# Designing a minibinder for RNA 2',3'-cyclic phosphodiesterase

Our target is the RNA 2',3'-cyclic phosphodiesterase from Thalassobacillus.

Here is its sequence: MSNAHFFIGIPVTEPIRKKMTKWQSELKEKVSFKNWTNPEDLHITLKFLGGADITDVKNVNERLQHTDFPAPFSLNIDSLSYFGKSERPRVVFGGVEKNDVLFKMQSQVEHIAAEAGFPKENRSYHPHITLAKKWDFNQPNVTPGWLEGYQAKMEMKVDRFHIYRIHPGKKPKYEAVATILLK

And here is our starting minibinder: DEAFDELEAFLRSVGQSGFGPDQYDDFVDLRRLARSSDDKDALAYKAERYSDDALSDEEARRFLRLLERVAQ

In silico complex, binder last:
Amino acid sequence: MSNAHFFIGIPVTEPIRKKMTKWQSELKEKVSFKNWTNPEDLHITLKFLGGADITDVKNVNERLQHTDFPAPFSLNIDSLSYFGKSERPRVVFGGVEKNDVLFKMQSQVEHIAAEAGFPKENRSYHPHITLAKKWDFNQPNVTPGWLEGYQAKMEMKVDRFHIYRIHPGKKPKYEAVATILLK
Amino acid sequence: DEAFDELEAFLRSVGQSGFGPDQYDDFVDLRRLARSSDDKDALAYKAERYSDDALSDEEARRFLRLLERVAQ
């Protein structure tokens, strides 16, 4: 039996949620993906914990609560981009401009998770807000540049992050089970 | 379920964007589909969708073998 699965992530603010939801609606007129992120589930992942028992999750939370994270800061959310093949992308997401404070916070979270038994990832951190995933192959491929025009620079204040539990098959899918407030 | 855990570990090792909640969601769907579907080749093709890069031939064969084990 698999354990419940958890991750640590930053919730989007209401203005960003509204903007991303509008873009999802516009994209649905152009392309078909099998999964569109529920607006209430929009987030920026900091660390995927994976399967965990509740004791380990509580330990991670205690460590996070006692860590001196950066003060609240702002991120710039910009253009839509994709992961996967340019003609049939696997994921469409809202981009996050590089932000040294975010990367420092992510590094701290990853270190804390590693001390609690959740190994570090060996790949570079790429913050993003997933809008859609699982390309629907019952449609023609897109041409390069199909995401041009989905560009807007919006600030998003970051003043908290959560430990989320994943509930497969539910809408919304992610439950905040702990909250870490930035000072 | 050893086969399930091994498939999850494999998918974490090959994902270009890292393995996160999006990749886990896709993995749960794949397990469900593998247990309920006889079309394993179509499942393998769909599974490449959550990797940012195409799997090598060796990785694809390993992936198919793991899916078959999970489906049993």

Every structure and outcome you'll meet here is computed rather than measured.

## Trial 1: S13T+R49M

Introduce S13T+R49M into the binder and what you get is no real shift in predicted binding. Helix 1 gains a methyl group and helix 3 loses a positive charge, but neither version can be placed reliably on the target, so we have no contacts to interpret. The starting sequence remains our working design.

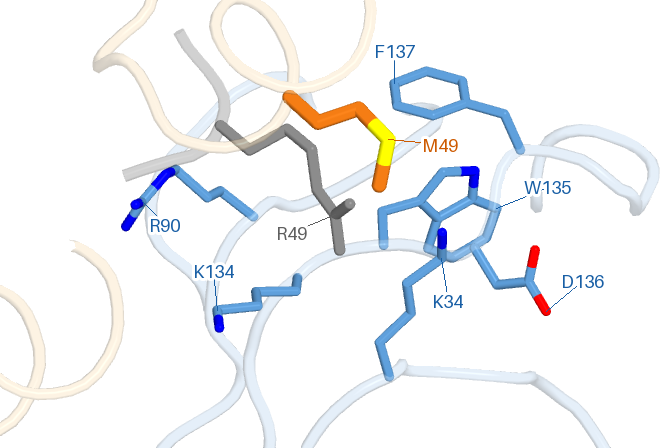
R49M near target K134, W135 and F137, with the old side chain gray, the new one orange and target residues blue. These views use one predicted model apiece and draw its polar contacts as dashes; a bond that most other predictions lack is treated as absent in the text.

## Trial 2: Q16R+A54R

The Q16R+A54R variant looks, in prediction, like a far better binder than the working design. It now settles into a definite position, with its R16 grazing target R123 and its R54 lying against target R90.

Arginines can stack their flat ends together, but their charges also repel, so these contacts hardly explain a gain this large. We carry both replacements forward.

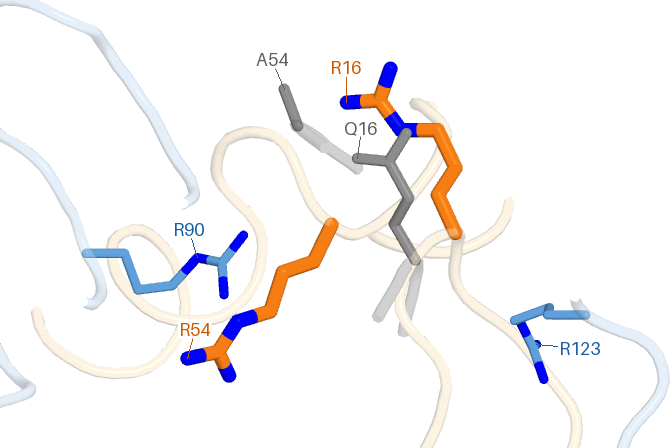
Q16R+A54R with target R90 and R123, the old binder laid onto the new pose.

## Trial 3: K46E+R49Q

After K46E+R49Q, the binder is predicted to hold on to the target more tightly than the working design does. Beforehand, helix 3 puts like charges together: binder K46 near target K34, and binder R49 near target R88.

Now E46 forms a salt bridge with target K134, and neutral Q49 keeps the contact with target F137. Relief from repulsion is a plausible reason, though we can't divide the credit. Both replacements stay.

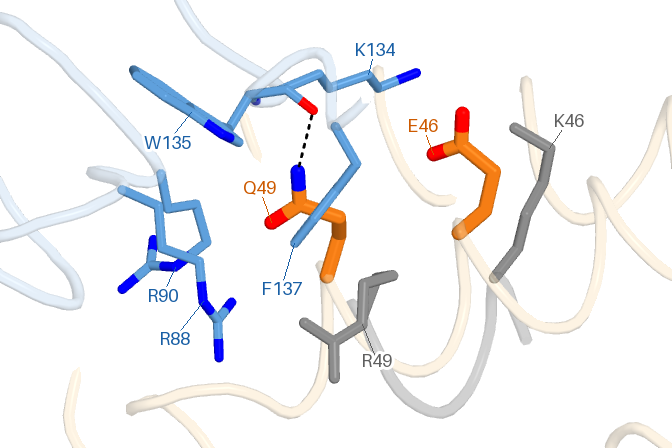
K46E+R49Q beside target R88, K134 and F137.

## Trial 4: F19L+Y45W

Bottom line on F19L+Y45W: far poorer predicted binding. In the working design, loop residue F19 rests on target F48, while Y45 in helix 3 brushes target K34, W135 and F137.

The variant has no dependable placement. Leucine may fit F48 less well than a ring does, or tryptophan may be too bulky. We keep neither.

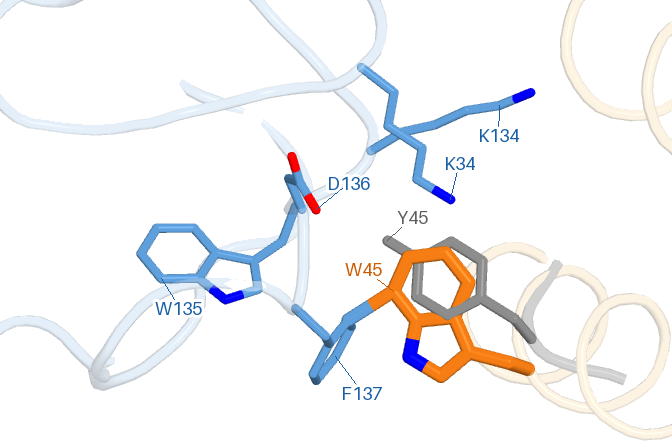
Y45W near target K34, W135 and F137.

## Trial 5: Q23E+D52E

Compared with the working design, the binder carrying Q23E+D52E shows a gain in predicted affinity. Position 23 in helix 2 makes no lasting target contact either way. In the loop, D52 already pairs with target K85; glutamate, one carbon longer, lies along that lysine and forms salt bridges with both it and target R88.

That reach may be what helps. Elsewhere, binder S17 gains a backbone hydrogen bond to target R123, while binder D22 loses one to target K133 and E46 loses its bridge. We adopt both replacements.

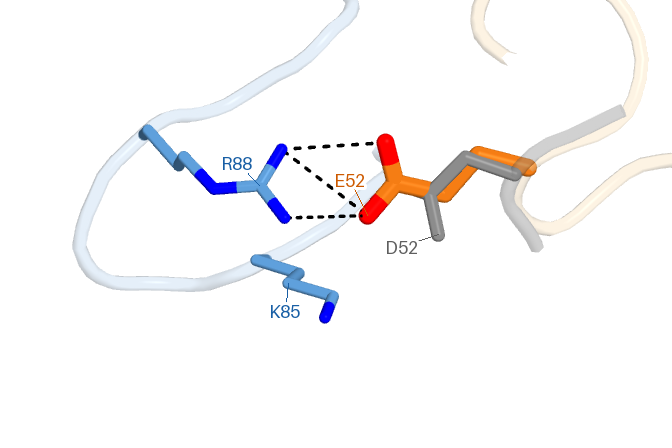
D52E with target K85 and R88.

## Trial 6: P21K+D53M

Introduce P21K+D53M and you get a steep decline in predicted binding. Binder P21, in helix 2, nestles against target F7, T45 and F48, and loop residue D53 hydrogen-bonds to the backbone of target G84.

Lysine brings charge to a largely nonpolar patch, and methionine can't reproduce aspartate's hydrogen bond. Either could explain why the variant can't be placed reliably. We discard it.

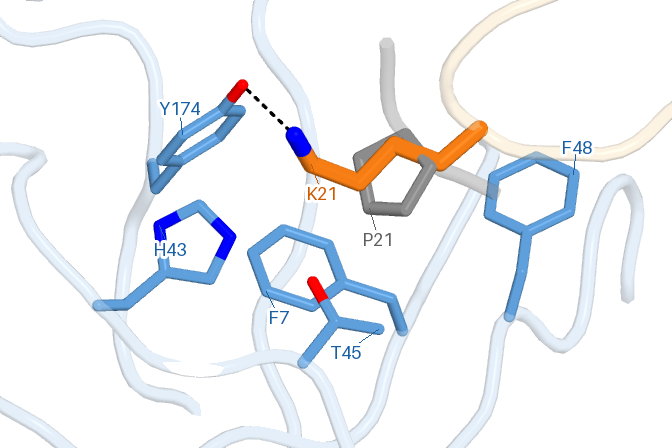
P21K among target F7, T45 and F48.

## Trial 7: D1K+E52L

The D1K+E52L variant is modelled as a much worse binder than the working design. Binder position 1 only skims the target's N-terminus either way. At position 52, leucine gives up the salt bridges to target K85 and R88.

Losing that acid seems the likelier cause, and bridges gained by binder D22 and E46 don't compensate. The working design stands.

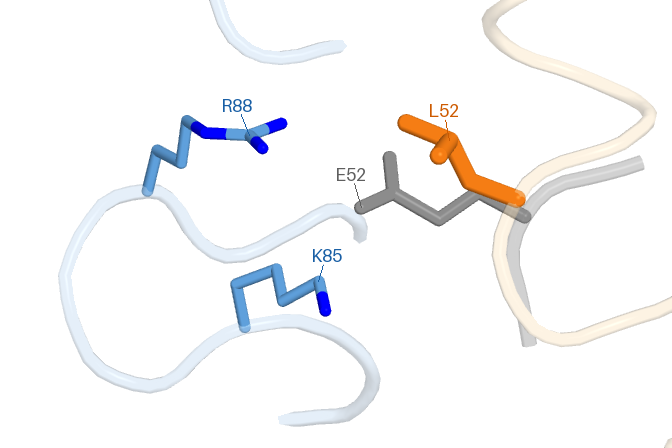
E52L with target K85 and R88.

## Trial 8: S17E+D26E

After S17E+D26E, the binder is expected to hold on about as tightly as the working design. In the loop, E17 meets target F83 and bridges to target R90, replacing a backbone bond to target R123. In helix 2, E26 loses aspartate's contacts with target K133 and K134, although binder D22 picks up a bridge to K133.

Perhaps the gains and losses cancel. Neither replacement goes forward.

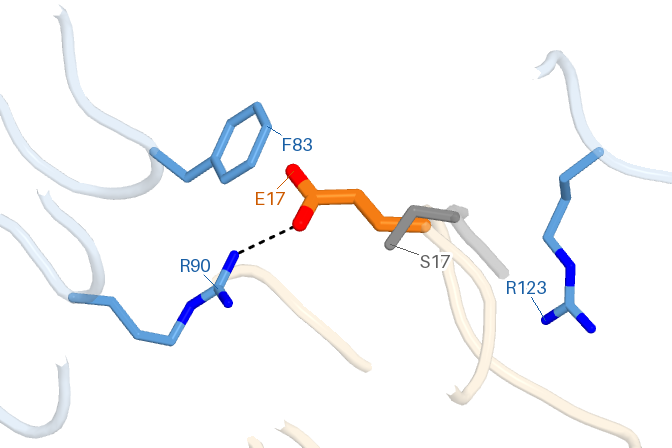
S17E near target F83, R90 and R123.

## Trial 9: S13Y+V14D+D26N+D29H

The bottom line on S13Y+V14D+D26N+D29H is much poorer computed binding. Binder position 13 stays on the fringe, and position 14 loses its backbone hydrogen bond to target R123. Helix 2 gives up the salt bridges from D26 to target K133 and from D29 to target K134, though H29 still hydrogen-bonds there.

Removing acids beside lysines probably hurts, but other binder acids step in, so the loop change may matter too. We drop all four.

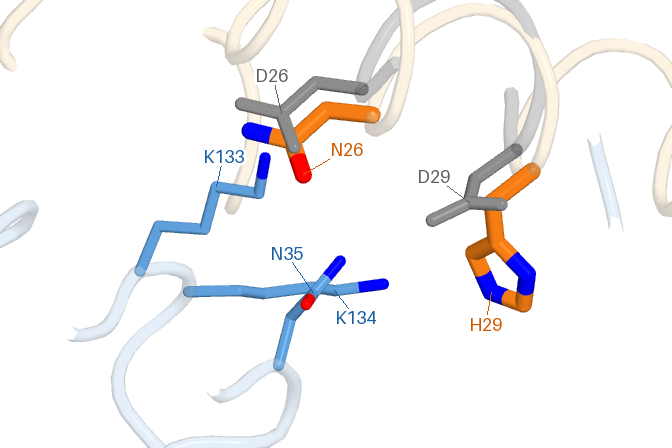
D26N+D29H facing target N35, K133 and K134.

## Trial 10: D22E+D25P

Next to the working design, the binder carrying D22E+D25P shows a large loss of predicted affinity. Binder D22 hydrogen-bonds to target T130, and binder D25 bridges to target K133 and K173.

The variant finds no convincing position. Proline removes a charge and may distort helix 2, while glutamate may be too long beside T130. Both aspartates stay.

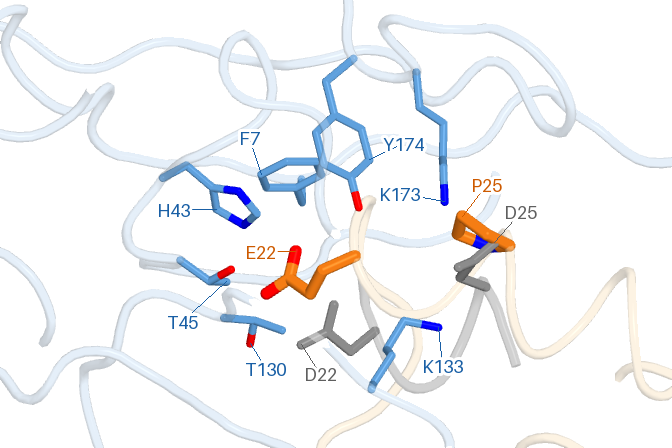
D22E+D25P near target T130, K133 and K173, the variant laid onto the earlier design's pose.

## Trial 11: F27I+R35K+A42E+S51A

Introduce F27I+R35K+A42E+S51A and what you get is an improvement in predicted binding. Of the four new side chains, only E42 steadily engages the target, giving helix 3 a salt bridge to target K34.

Nearby, binder E46 regains target K134, and binder Y45 hydrogen-bonds to the backbone of target W135, though Q49 leaves target F137. The added acid is the obvious candidate, but the others could help indirectly. All four join the working design.

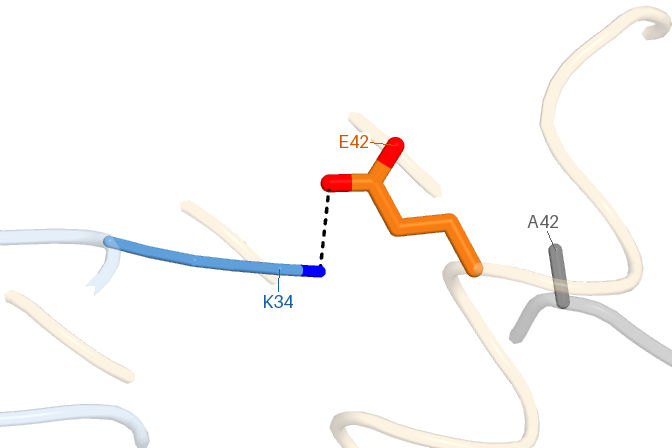
A42E with target K34, the old binder laid onto the new pose.

## Trial 12: E8P+Q49N

The E8P+Q49N variant looks, by computation, like a far worse binder than the working design. Proline in helix 1 loses E8's hydrogen bond to target H5. Binder Q49 lies against target R90, K134 and W135 and bonds to the W135 backbone; the shorter asparagine meets only target F137.

Binder R12, E42 and Y45 also lose polar contacts. A disturbed helix and a shorter reach could both contribute, and we keep neither replacement.

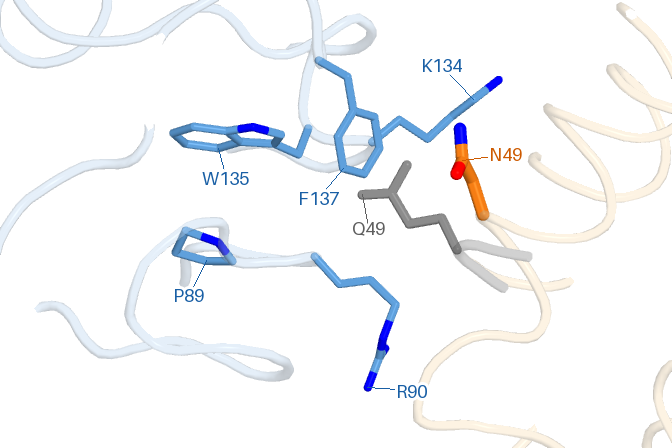
Q49N among target R90, K134, W135 and F137.

## Trial 13: E8T+G20W

After E8T+G20W, the binder is predicted to hold on far more loosely than the working design. Again, position 8 loses target H5. Tryptophan in the loop makes fuller contact with target F48 than glycine does, but the binder shifts, and its R12 and S17 lose their backbone bonds to target R123.

The added bulk may be levering the loop out of place. We set the pair aside.

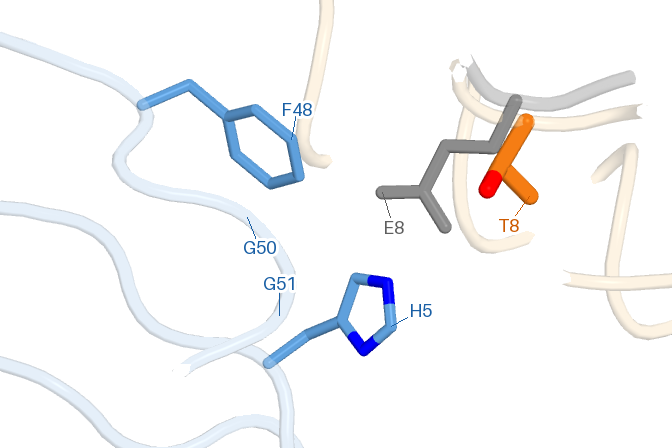
E8T near target H5 and F48.

## Trial 14: S17M+Y24F

Bottom line on S17M+Y24F: predicted binding essentially unaffected. Binder M17 keeps the backbone bond to target R123 and adds contact with target F83. In helix 2, F24 loses tyrosine's hydrogen bond to target H5 but still sits against target H5, F48 and I166.

So the ring may matter more than the hydroxyl, unless methionine masks a loss. The working design is unchanged.

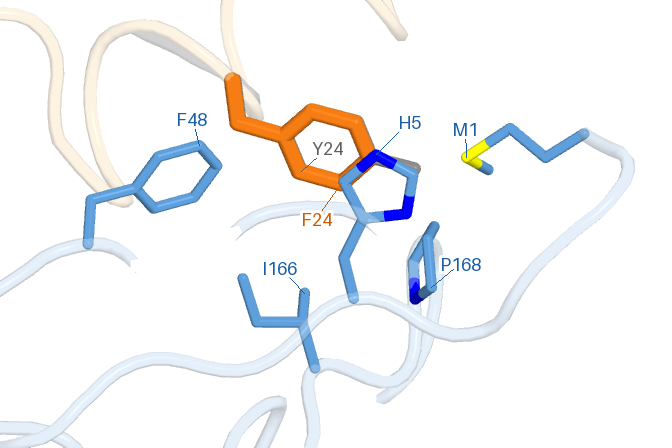
Y24F beside target H5, F48 and I166.

## Trial 15: E42Y+D53H

Compared with the working design, the binder carrying E42Y+D53H shows a loss of modelled affinity. Binder Y42 offers target K34 a hydrogen bond in place of a salt bridge, while binder H53 settles against target G84. The links from binder Y45 to target W135 and from binder E46 to target K134 disappear.

That suggests helix 3 benefits from a negative charge at 42, though histidine may share the blame. We take neither.

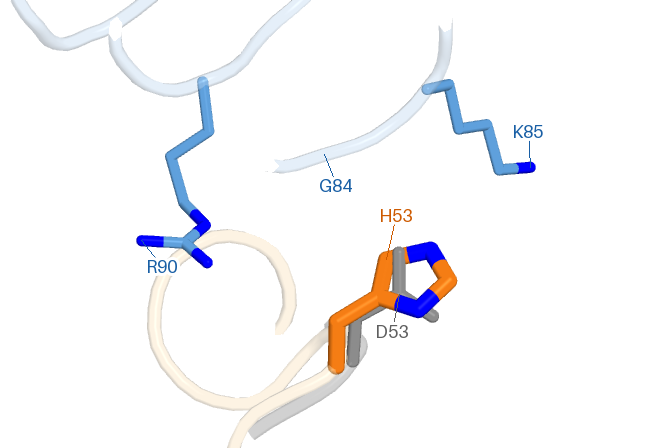
D53H near target G84, K85 and R90.

## Trial 16: D22R+Q49N

Introduce D22R+Q49N and you get a sharp decline in predicted binding. Binder R22 hydrogen-bonds to target H128 and T130, but brings positive charge close to target R90. Binder N49 again misses the target's W135 backbone, and E46 loses its bridge to target K134.

Repulsion and the shorter amide plausibly outweigh the new contacts. Neither replacement is kept.

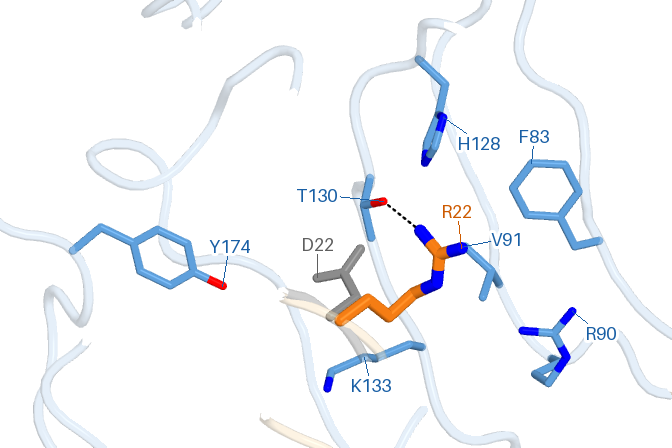
D22R among target R90, H128, T130 and K133.

## What this target wants

Our best design comes from trial 11, and is predicted to bind far better than the start. It carries Q16R+Q23E+F27I+R35K+A42E+K46E+R49Q+S51A+D52E+A54R.

Here is its sequence: DEAFDELEAFLRSVGRSGFGPDEYDDIVDLRRLAKSSDDKDELAYEAEQYAEDRLSDEEARRFLRLLERVAQ

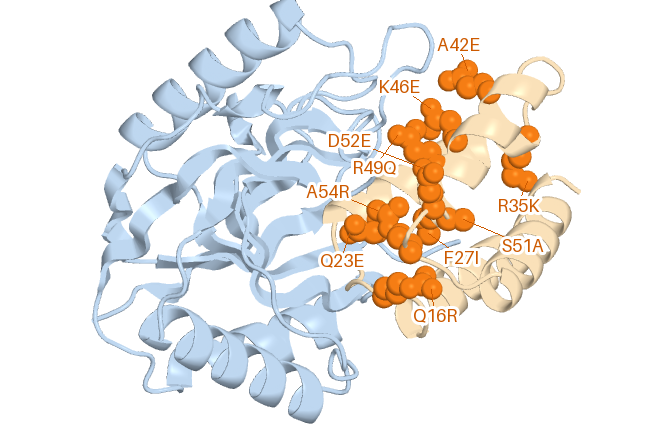
The final complex, target pale blue and binder pale orange, with side chains that differ from the start as orange spheres.

So what should you take away? Our replacements always come in groups, so each lesson is an inference. Above all, the predictions favor acids facing the target's basic residues: binder D25, D26 and D29 toward target K133, K134 and K173; binder E42 and E46 toward target K34 and K134; and binder E52 toward target K85 and R88.

They also favor nonpolar rings at binder F19, P21 and Y24, covering the target's surface around F7, F48 and I166. They favor hydrogen-bonding side chains with suitable reach: binder E8 to target H5, binder D22 to target T130, and binder Y45 and Q49 to the target's W135 backbone. Keep the binder backbone at positions 12, 14 and 17 close to target R123, and keep R16 and R54, whose joint benefit remains unexplained.

Binder positions 17 and 24 appear to allow some variation, as does the length of the acid at 26. What the predictions discourage is removing interface acids, adding positive charge at 21 or 22, shortening Q49, crowding position 20 or 45 with tryptophan, and putting new prolines into the helices.